# Fitting an antibody to an Erwinia adhesin

The surface this antibody Fv covers on its target, an Erwinia adhesin, consists of strands and adjoining loops that mix hydrophobic, polar and charged side chains. Every structure and binding outcome here is computed, not measured.

Target sequence: MIRKIVAFALMATTLSPALAALQCGPFKLEPRQDGTIFVNGIKPEKQTMTYSGKKGDSKNVAYHLLVKNSKAPGMLSLDHIYHNGTATLKAEIVRTSSSQIKLTGYYDCEKVD

Starting antibody: VH: EVQLQQSGPVLVKPGASVKISCKASGYTSLIYTIHWVRQSNGKSLEWIGRIFIAEGYTSYKHNFKDKASLTVDKSSSTAYMELHSLTSEDSAVYYCARLEGQYWGQGTTLTVSS VL: QAVVTQESALTTSPGETVTLTCRSSTGGVFLILSYNWVQEKPDHLFTGLIAGDASRVPGVPARFSGSLIGDKAALTITGAQTEDEAIYFCALQDNFQYVFGGGTKLTVL

Computed backbone of the complex, before any changes:
Amino acid sequence: MIRKIVAFALMATTLSPALAALQCGPFKLEPRQDGTIFVNGIKPEKQTMTYSGKKGDSKNVAYHLLVKNSKAPGMLSLDHIYHNGTATLKAEIVRTSSSQIKLTGYYDCEKVD
Amino acid sequence: EVQLQQSGPVLVKPGASVKISCKASGYTSLIYTIHWVRQSNGKSLEWIGRIFIAEGYTSYKHNFKDKASLTVDKSSSTAYMELHSLTSEDSAVYYCARLEGQYWGQGTTLTVSS
Amino acid sequence: QAVVTQESALTTSPGETVTLTCRSSTGGVFLILSYNWVQEKPDHLFTGLIAGDASRVPGVPARFSGSLIGDKAALTITGAQTEDEAIYFCALQDNFQYVFGGGTKLTVL
């Protein structure tokens, strides 16, 4: 009885376009090996990425993240822009009614050493 | 680890321009900003502006837009602030800083005196 | 433009716990606000204490801690030392800019 030994090469996922851990004001953005960007240790409910320049240009990307707020009930909407080594974050508290005040913050990002 | 080393003190006459340097060392990435701040004699700190080290992208507090020009030499990891049309009100200690990591340069004293 | 307000002066004694506060005129949206704390010692020596996420800057003594209390940012010194006599500034980060408070002179007697 011949049993085939299948060697599974673990395919290391290639680098996410924004792999560096970044501090953006009160938010720490930590990419995982699968490309998921944790925000202050919380996995986002939704994460999308678009190229802000040419398709496939990993130096010019925009992430949109929807993540639970760690400090209050509700959600945060995050726009994380990476442009040729400049990185910024826009954070907005998601409104549940049109009568709520729009609450937005804007931060530069810096790689955590 | 991370250090910011500024150029030495400057004494100039009104109407002059000066260029202050800030050399960054001990960092492993170009993903950061250099902020510029001043403190006039016995006063609070004023934020002037910031520059992204990687692309030279700048922004300024509106009252410094015509006073300061920020540049960077990426190859030497050195940020520069040029101050224009100096008056005695511009006499202060000027700092560069990485405010996310809270690293401050030692300050550059600028004296504008006739 | 926001105005950042701090106590002008506080006095404490060695071993006591003291709390410095910092408030923005634009209101208490502390959920997304970022405050930094900086110490100024004689001869214009500036040292970062607390980063914008309220974490302690590496190398800063453990007696320094940052927090949010109500609509204010707070710097707490637990067990003040005589060498903590200094001026303490807070800075609000918003709209890619920083706004500094007027500073709190801490006297330790």

Antibody residues are marked heavy or light and numbered sequentially along each chain. Each variant is built from and compared with the reference, the best design so far, and its swaps carry forward only if it becomes the new reference.

## 1. Light Val29Leu and Asp53Pro

Problem: Light Val29 in CDR-L1 rests on target Leu103, and light Asp53 in CDR-L2 on target Gln23 and Pro26. Do these swaps strengthen, weaken or preserve predicted binding?

Solution: They weaken it greatly, by this estimate. No reliable pose emerges. Proline may distort the loop or leucine may crowd its neighbours, but their effects cannot be separated.

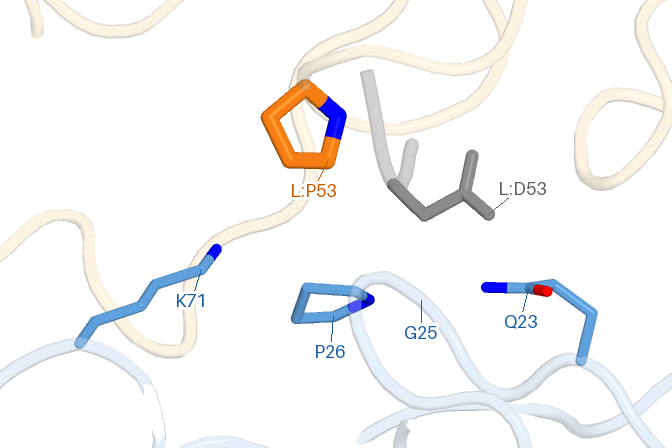
Light Asp53Pro, overlaid on the reference pose, with the old side chain gray, the new one orange and target Gln23, Gly25, Pro26 and Lys71 blue. These views use one predicted model apiece and draw its polar contacts as dashes; the text counts only contacts that most of the models share.

## 2. Heavy Gly101Tyr

Problem: Heavy Gly101 in CDR-H3 just grazes target Glu110. What is your call on tyrosine here: keep, cut or indifferent?

Solution: Cut; predicted binding worsens sharply. The antibody cannot be placed with confidence, perhaps because this spot has no room for an aromatic ring.

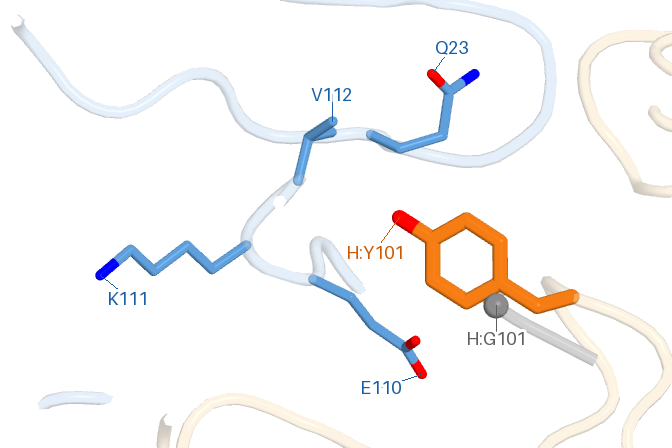
Heavy Gly101Tyr with target Gln23, Glu110, Lys111 and Val112.

## 3. Heavy Ile31Arg and light Phe96Gln

Problem: Heavy Ile31 in CDR-H1 hydrogen-bonds to target Lys111, backbone to backbone. Light Phe96 in CDR-L3 lies against target Thr88, Tyr106 and Tyr107. Is this pair of swaps an upgrade?

Solution: No, a large predicted downgrade, with no dependable pose. Glutamine likely sacrifices aromatic packing, and arginine puts positive charge near a target lysine; either could be responsible.

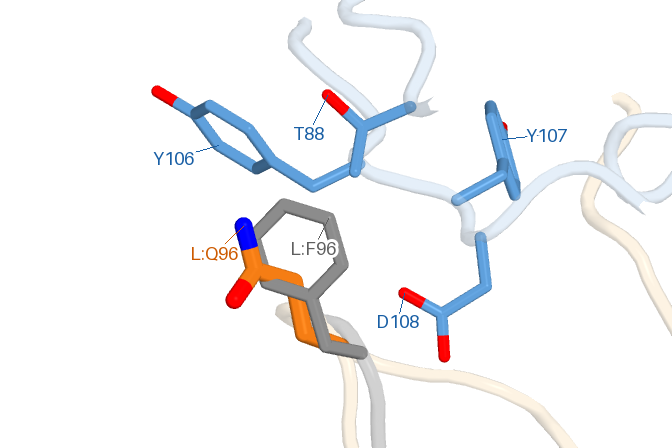
Light Phe96Gln, overlaid on the reference pose, with target Thr88, Tyr106, Tyr107 and Asp108.

## 4. Heavy Thr28Leu and light Ile32Thr

Problem: Heavy Thr28 in CDR-H1 has no consistent target contact. Light Ile32 in CDR-L1 meets target Ile93, Leu103 and Thr104, and its backbone hydrogen-bonds to target Tyr107. What consequence do the swaps have?

Solution: Modelled binding becomes much weaker, and the pose is uncertain. Small, polar threonine probably suits this largely hydrophobic patch poorly, though the heavy swap may contribute.

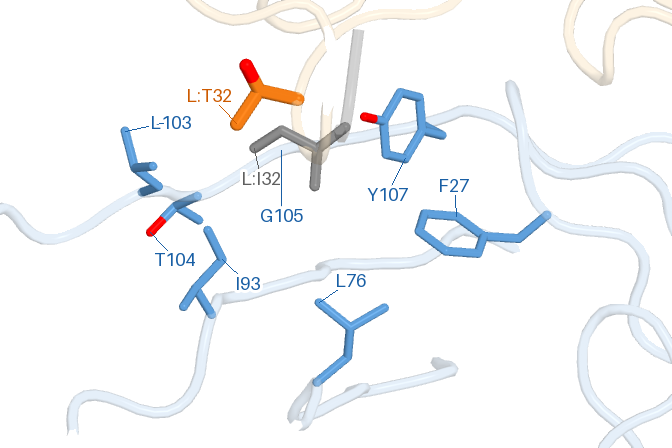
Light Ile32Thr with target Phe27, Ile93, Leu103, Thr104 and Tyr107.

## 5. Heavy Arg50Asn and light Phe96Asn

Problem: Heavy Arg50 in CDR-H2 forms a salt bridge with target Asp108, while light Phe96 covers target Thr88, Tyr106 and Tyr107. Is this variant an improvement or a regression?

Solution: A predicted regression. The antibody sits differently, and neither asparagine holds a contact. Losing the charge pair, the aromatic packing or both is the likely cause.

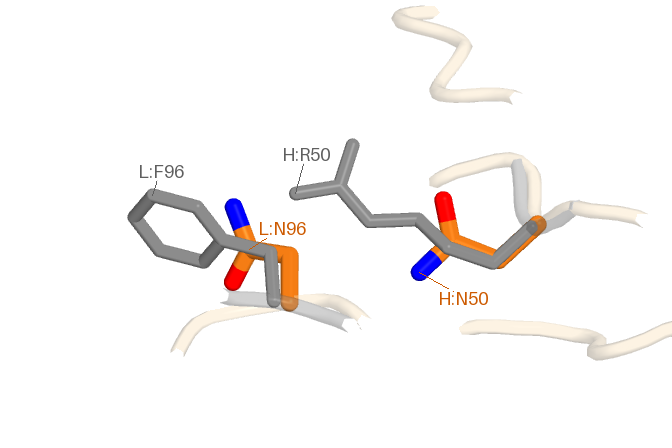
Light Phe96Asn and heavy Arg50Asn, with the reference overlaid on the new pose and no target residue near enough to draw.

## 6. Heavy Glu55Leu

Problem: Heavy Glu55 in CDR-H2 touches target Asn84 and Thr86. Does leucine leave binding intact?

Solution: No, it is predicted to impair binding severely. No convincing pose remains. These polar target neighbours plausibly prefer a polar partner to a hydrocarbon.

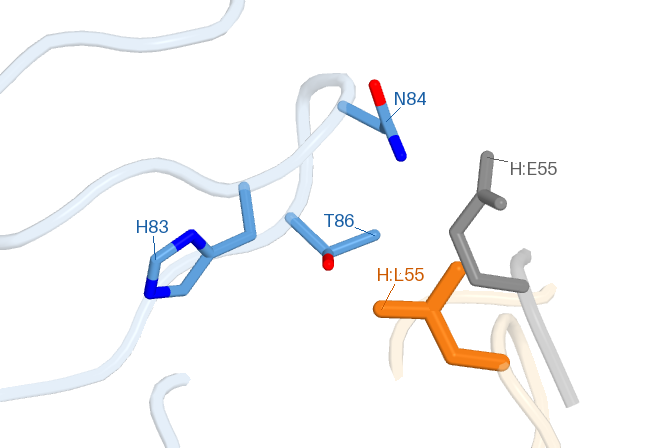
Heavy Glu55Leu with target His83, Asn84 and Thr86.

## 7. Heavy Tyr32Gln

Problem: Heavy Tyr32 in CDR-H1 leans on target Glu110. Would you expect glutamine to strengthen, weaken or preserve binding?

Solution: It weakens binding, by this estimate, and the antibody's placement becomes unclear. The broad ring may offer a packing surface that flexible glutamine cannot match.

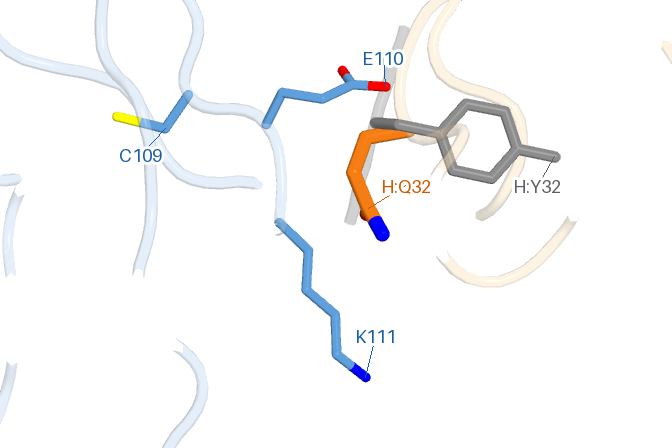
Heavy Tyr32Gln with target Cys109, Glu110 and Lys111.

## 8. Heavy Tyr27His and Ser29Ala

Problem: In CDR-H1, heavy Tyr27 makes no lasting target contact, and heavy Ser29 sits against target Lys111. Keep, cut or indifferent?

Solution: Cut; computed binding worsens. Histidine gains no contact, and alanine only brushes target Lys111. That loosened contact may matter, but so may an effect of histidine on the loop's shape.

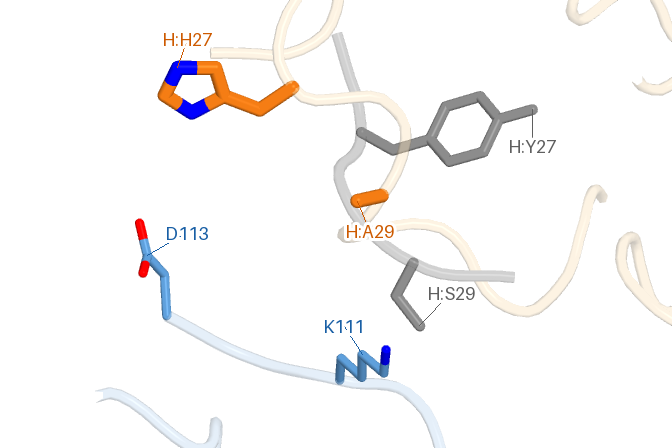
Heavy Ser29Ala and Tyr27His with target Lys111 and Asp113.

## 9. Light Phe30Ile and Leu31Val

Problem: In CDR-L1, light Phe30 has no regular target partner, while light Leu31 touches target Lys71, Ala72 and Ile93. Are these swaps an upgrade?

Solution: Yes, a predicted upgrade, and the variant becomes the reference. Isoleucine still lacks a steady contact. Valine keeps target Lys71 and Ile93 and trades target Ala72 for Asn69 and Leu76. Elsewhere, heavy Tyr27 gains a hydrogen bond to the backbone of target Lys111, heavy Ile31 packs against that lysine, and heavy Glu100 meets target Asp108. Smaller side chains may let the antibody settle closer, though neither swap can be credited alone.

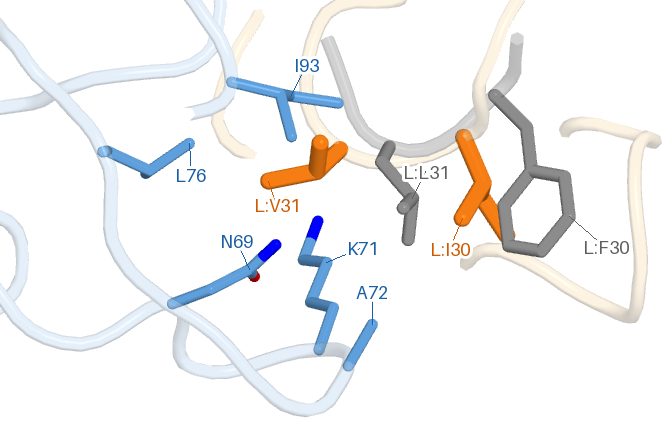
Light Leu31Val and Phe30Ile with target Asn69, Lys71, Ala72, Leu76 and Ile93.

## 10. Light Phe96Arg

Problem: Light Phe96 contacts target Thr88, Tyr106 and Tyr107, and shares a backbone hydrogen bond with target Tyr106. What does arginine do to binding?

Solution: Predicted binding becomes weaker. Arginine retains the hydrogen bond and both tyrosine contacts and reaches target Asp108, but leaves target Thr88. The heavy chain picks up contacts with target Tyr82 and Thr86, while light Asp53 loses a hydrogen bond to target Gln23. A ring seems to fit here better than a positive charge, even beside an acid.

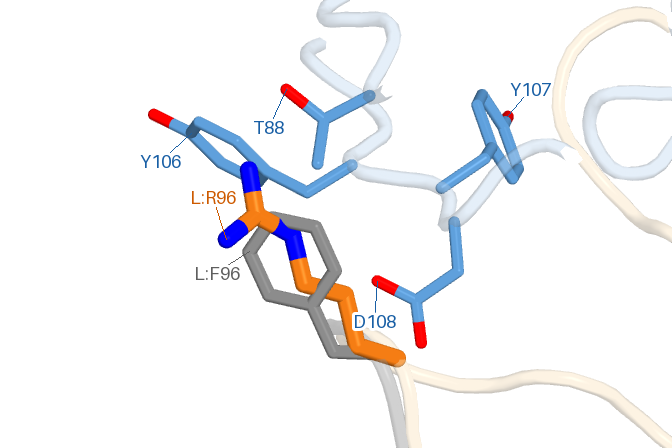
Light Phe96Arg with target Thr88, Tyr106, Tyr107 and Asp108.

## 11. Heavy Thr33Asn and Gly101Val

Problem: Heavy Thr33 in CDR-H1 rests on target Asp108, and heavy Gly101 skims target Glu110 and Val112. Is the variant an improvement or a regression over the reference?

Solution: A regression, as modelled. Asparagine keeps target Asp108 and adds a backbone hydrogen bond to target Glu110, which the new valine also contacts. Light Val31 loses target Asn69. These contacts do not readily explain the decline.

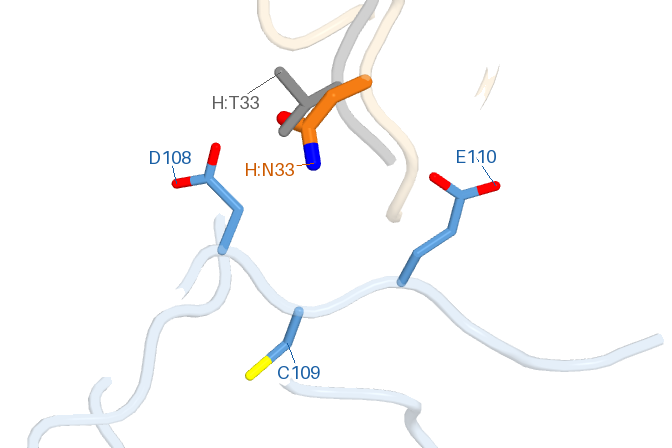
Heavy Thr33Asn with target Asp108, Cys109 and Glu110.

## 12. Heavy Tyr32Pro

Problem: Heavy Tyr32 still lies against target Glu110. Does proline leave binding intact?

Solution: No, predicted binding suffers greatly. Proline hardly reaches target Glu110, although heavy Leu30 now touches it. Target Lys111 loses its hydrogen bonds with heavy Tyr27 and Ile31 and its contact with heavy Ser29. Beyond removing the aromatic ring, proline probably bends CDR-H1 out of line with the target strand.

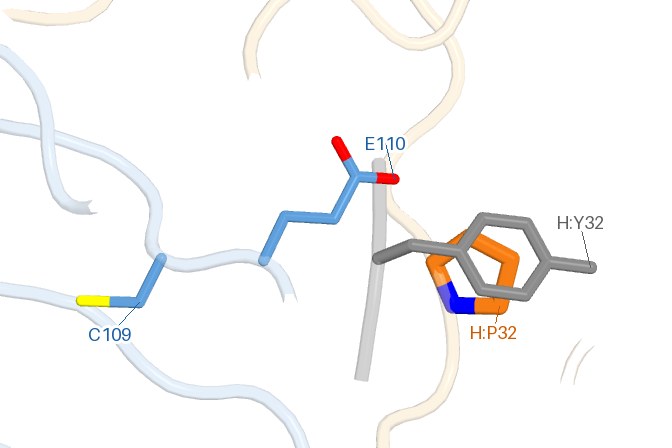
Heavy Tyr32Pro with target Cys109 and Glu110.

## 13. Heavy Ser29Leu and Phe52Glu

Problem: Heavy Ser29 touches target Lys111, and heavy Phe52 in CDR-H2 covers target Thr86 and Asp108. By your estimate, do the swaps strengthen, weaken or preserve binding?

Solution: They are predicted to weaken it sharply. Glutamate hydrogen-bonds to target Thr86 but leaves target Asp108. Leucine loses target Lys111, as do the heavy Tyr27 hydrogen bond and the heavy Ile31 packing. Repulsion between acids and a displaced CDR-H1 are both plausible causes.

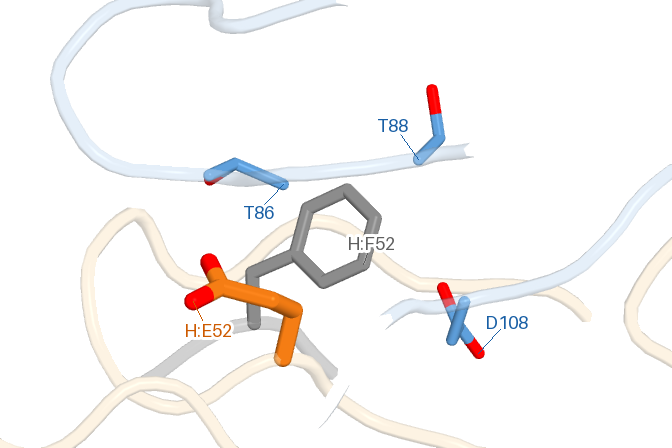
Heavy Phe52Glu with target Thr86, Thr88 and Asp108.

## 14. Light Ile32Leu

Problem: Light Ile32 now contacts target Leu103 and Thr104, with its backbone hydrogen-bonded to target Tyr107. Your call on leucine: keep, cut or indifferent?

Solution: Keep; predicted binding improves, and this variant becomes the reference. Leucine preserves the hydrogen bond and the target Thr104 contact, and exchanges target Leu103 for Phe27 and Ala91. Light Val31 lets go of target Ile93. Branching farther from the backbone probably fits the same hydrophobic bulk more snugly into this patch.

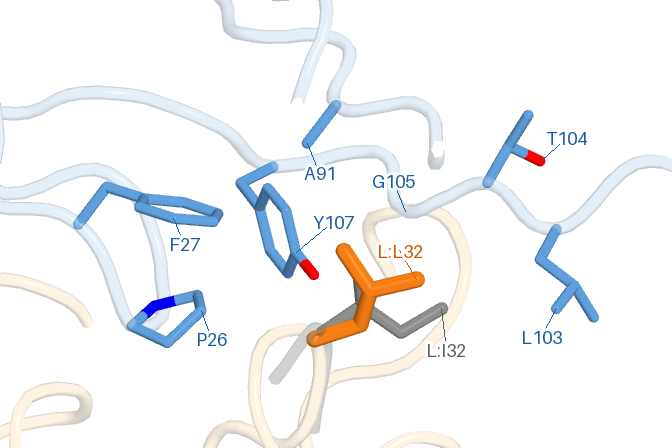
Light Ile32Leu with target Phe27, Ala91, Leu103, Thr104 and Tyr107.

## 15. Heavy Gly101Thr

Problem: The backbone of heavy Gly101 now hydrogen-bonds to target Glu110. Is threonine an upgrade?

Solution: No, more of a predicted sidegrade, so glycine stays. Threonine hydrogen-bonds to target Glu110 and packs against it and target Val112. Heavy Glu100 gains a hydrogen bond to the backbone of target Gly25 and escapes the like charge of target Glu110, but heavy Phe52 loses target Thr88. The gains and losses appear to cancel.

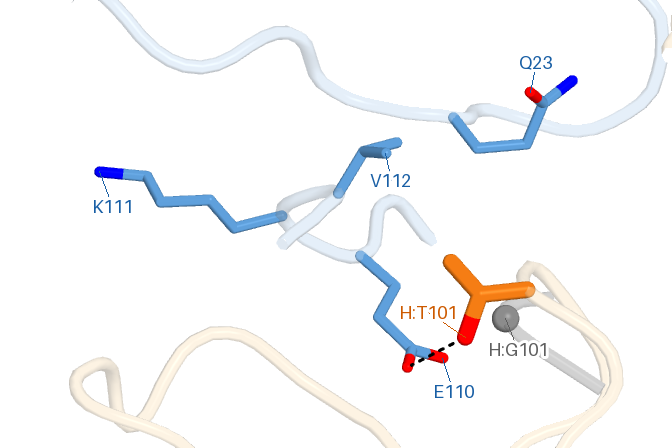
Heavy Gly101Thr with target Gln23, Glu110, Lys111 and Val112.

## What this target wants

The best design carries light Phe30Ile, Leu31Val and Ile32Leu. Its interface is confidently modelled, and its predicted binding is far better than the start's.

Final antibody: VH: EVQLQQSGPVLVKPGASVKISCKASGYTSLIYTIHWVRQSNGKSLEWIGRIFIAEGYTSYKHNFKDKASLTVDKSSSTAYMELHSLTSEDSAVYYCARLEGQYWGQGTTLTVSS VL: QAVVTQESALTTSPGETVTLTCRSSTGGVIVLLSYNWVQEKPDHLFTGLIAGDASRVPGVPARFSGSLIGDKAALTITGAQTEDEAIYFCALQDNFQYVFGGGTKLTVL

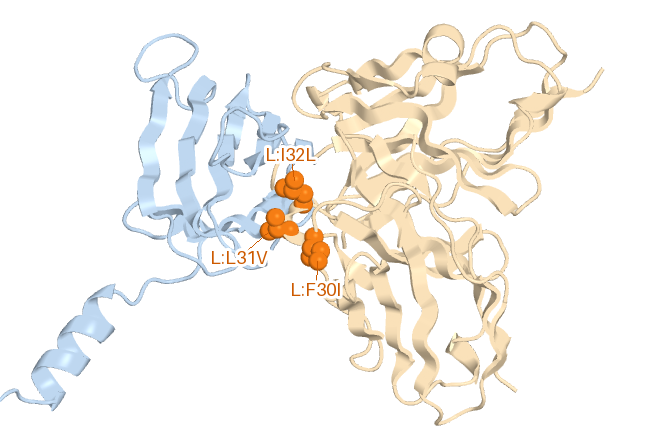
The final complex, with the target pale blue, the antibody pale orange and side chains that differ from the start as orange spheres.

On the light chain, the predictions favor aliphatic side chains in CDR-L1: light Ile30 and Val31, tested only together, near target Lys71, and light Leu32 against target Phe27 and Ala91. They also favor aromatic light Phe96 over target Tyr106 and Tyr107.

On the heavy chain, they favor the ring of Tyr32 and the polar Glu55. The favored interface also retains small heavy Ser29, aromatic heavy Phe52, and salt bridges from heavy Arg50 and Arg98 to target Asp108 and Glu110, respectively, though no variant isolates these. Backbone hydrogen bonds from both chains line the target from Tyr106 to Lys111.

The predictions argue against proline or glutamine at heavy 32, leucine at heavy 55, and tyrosine at heavy 101, where threonine is tolerated. Polar replacements at light 32 and 96 also look unfavorable, although most of that evidence comes from paired swaps.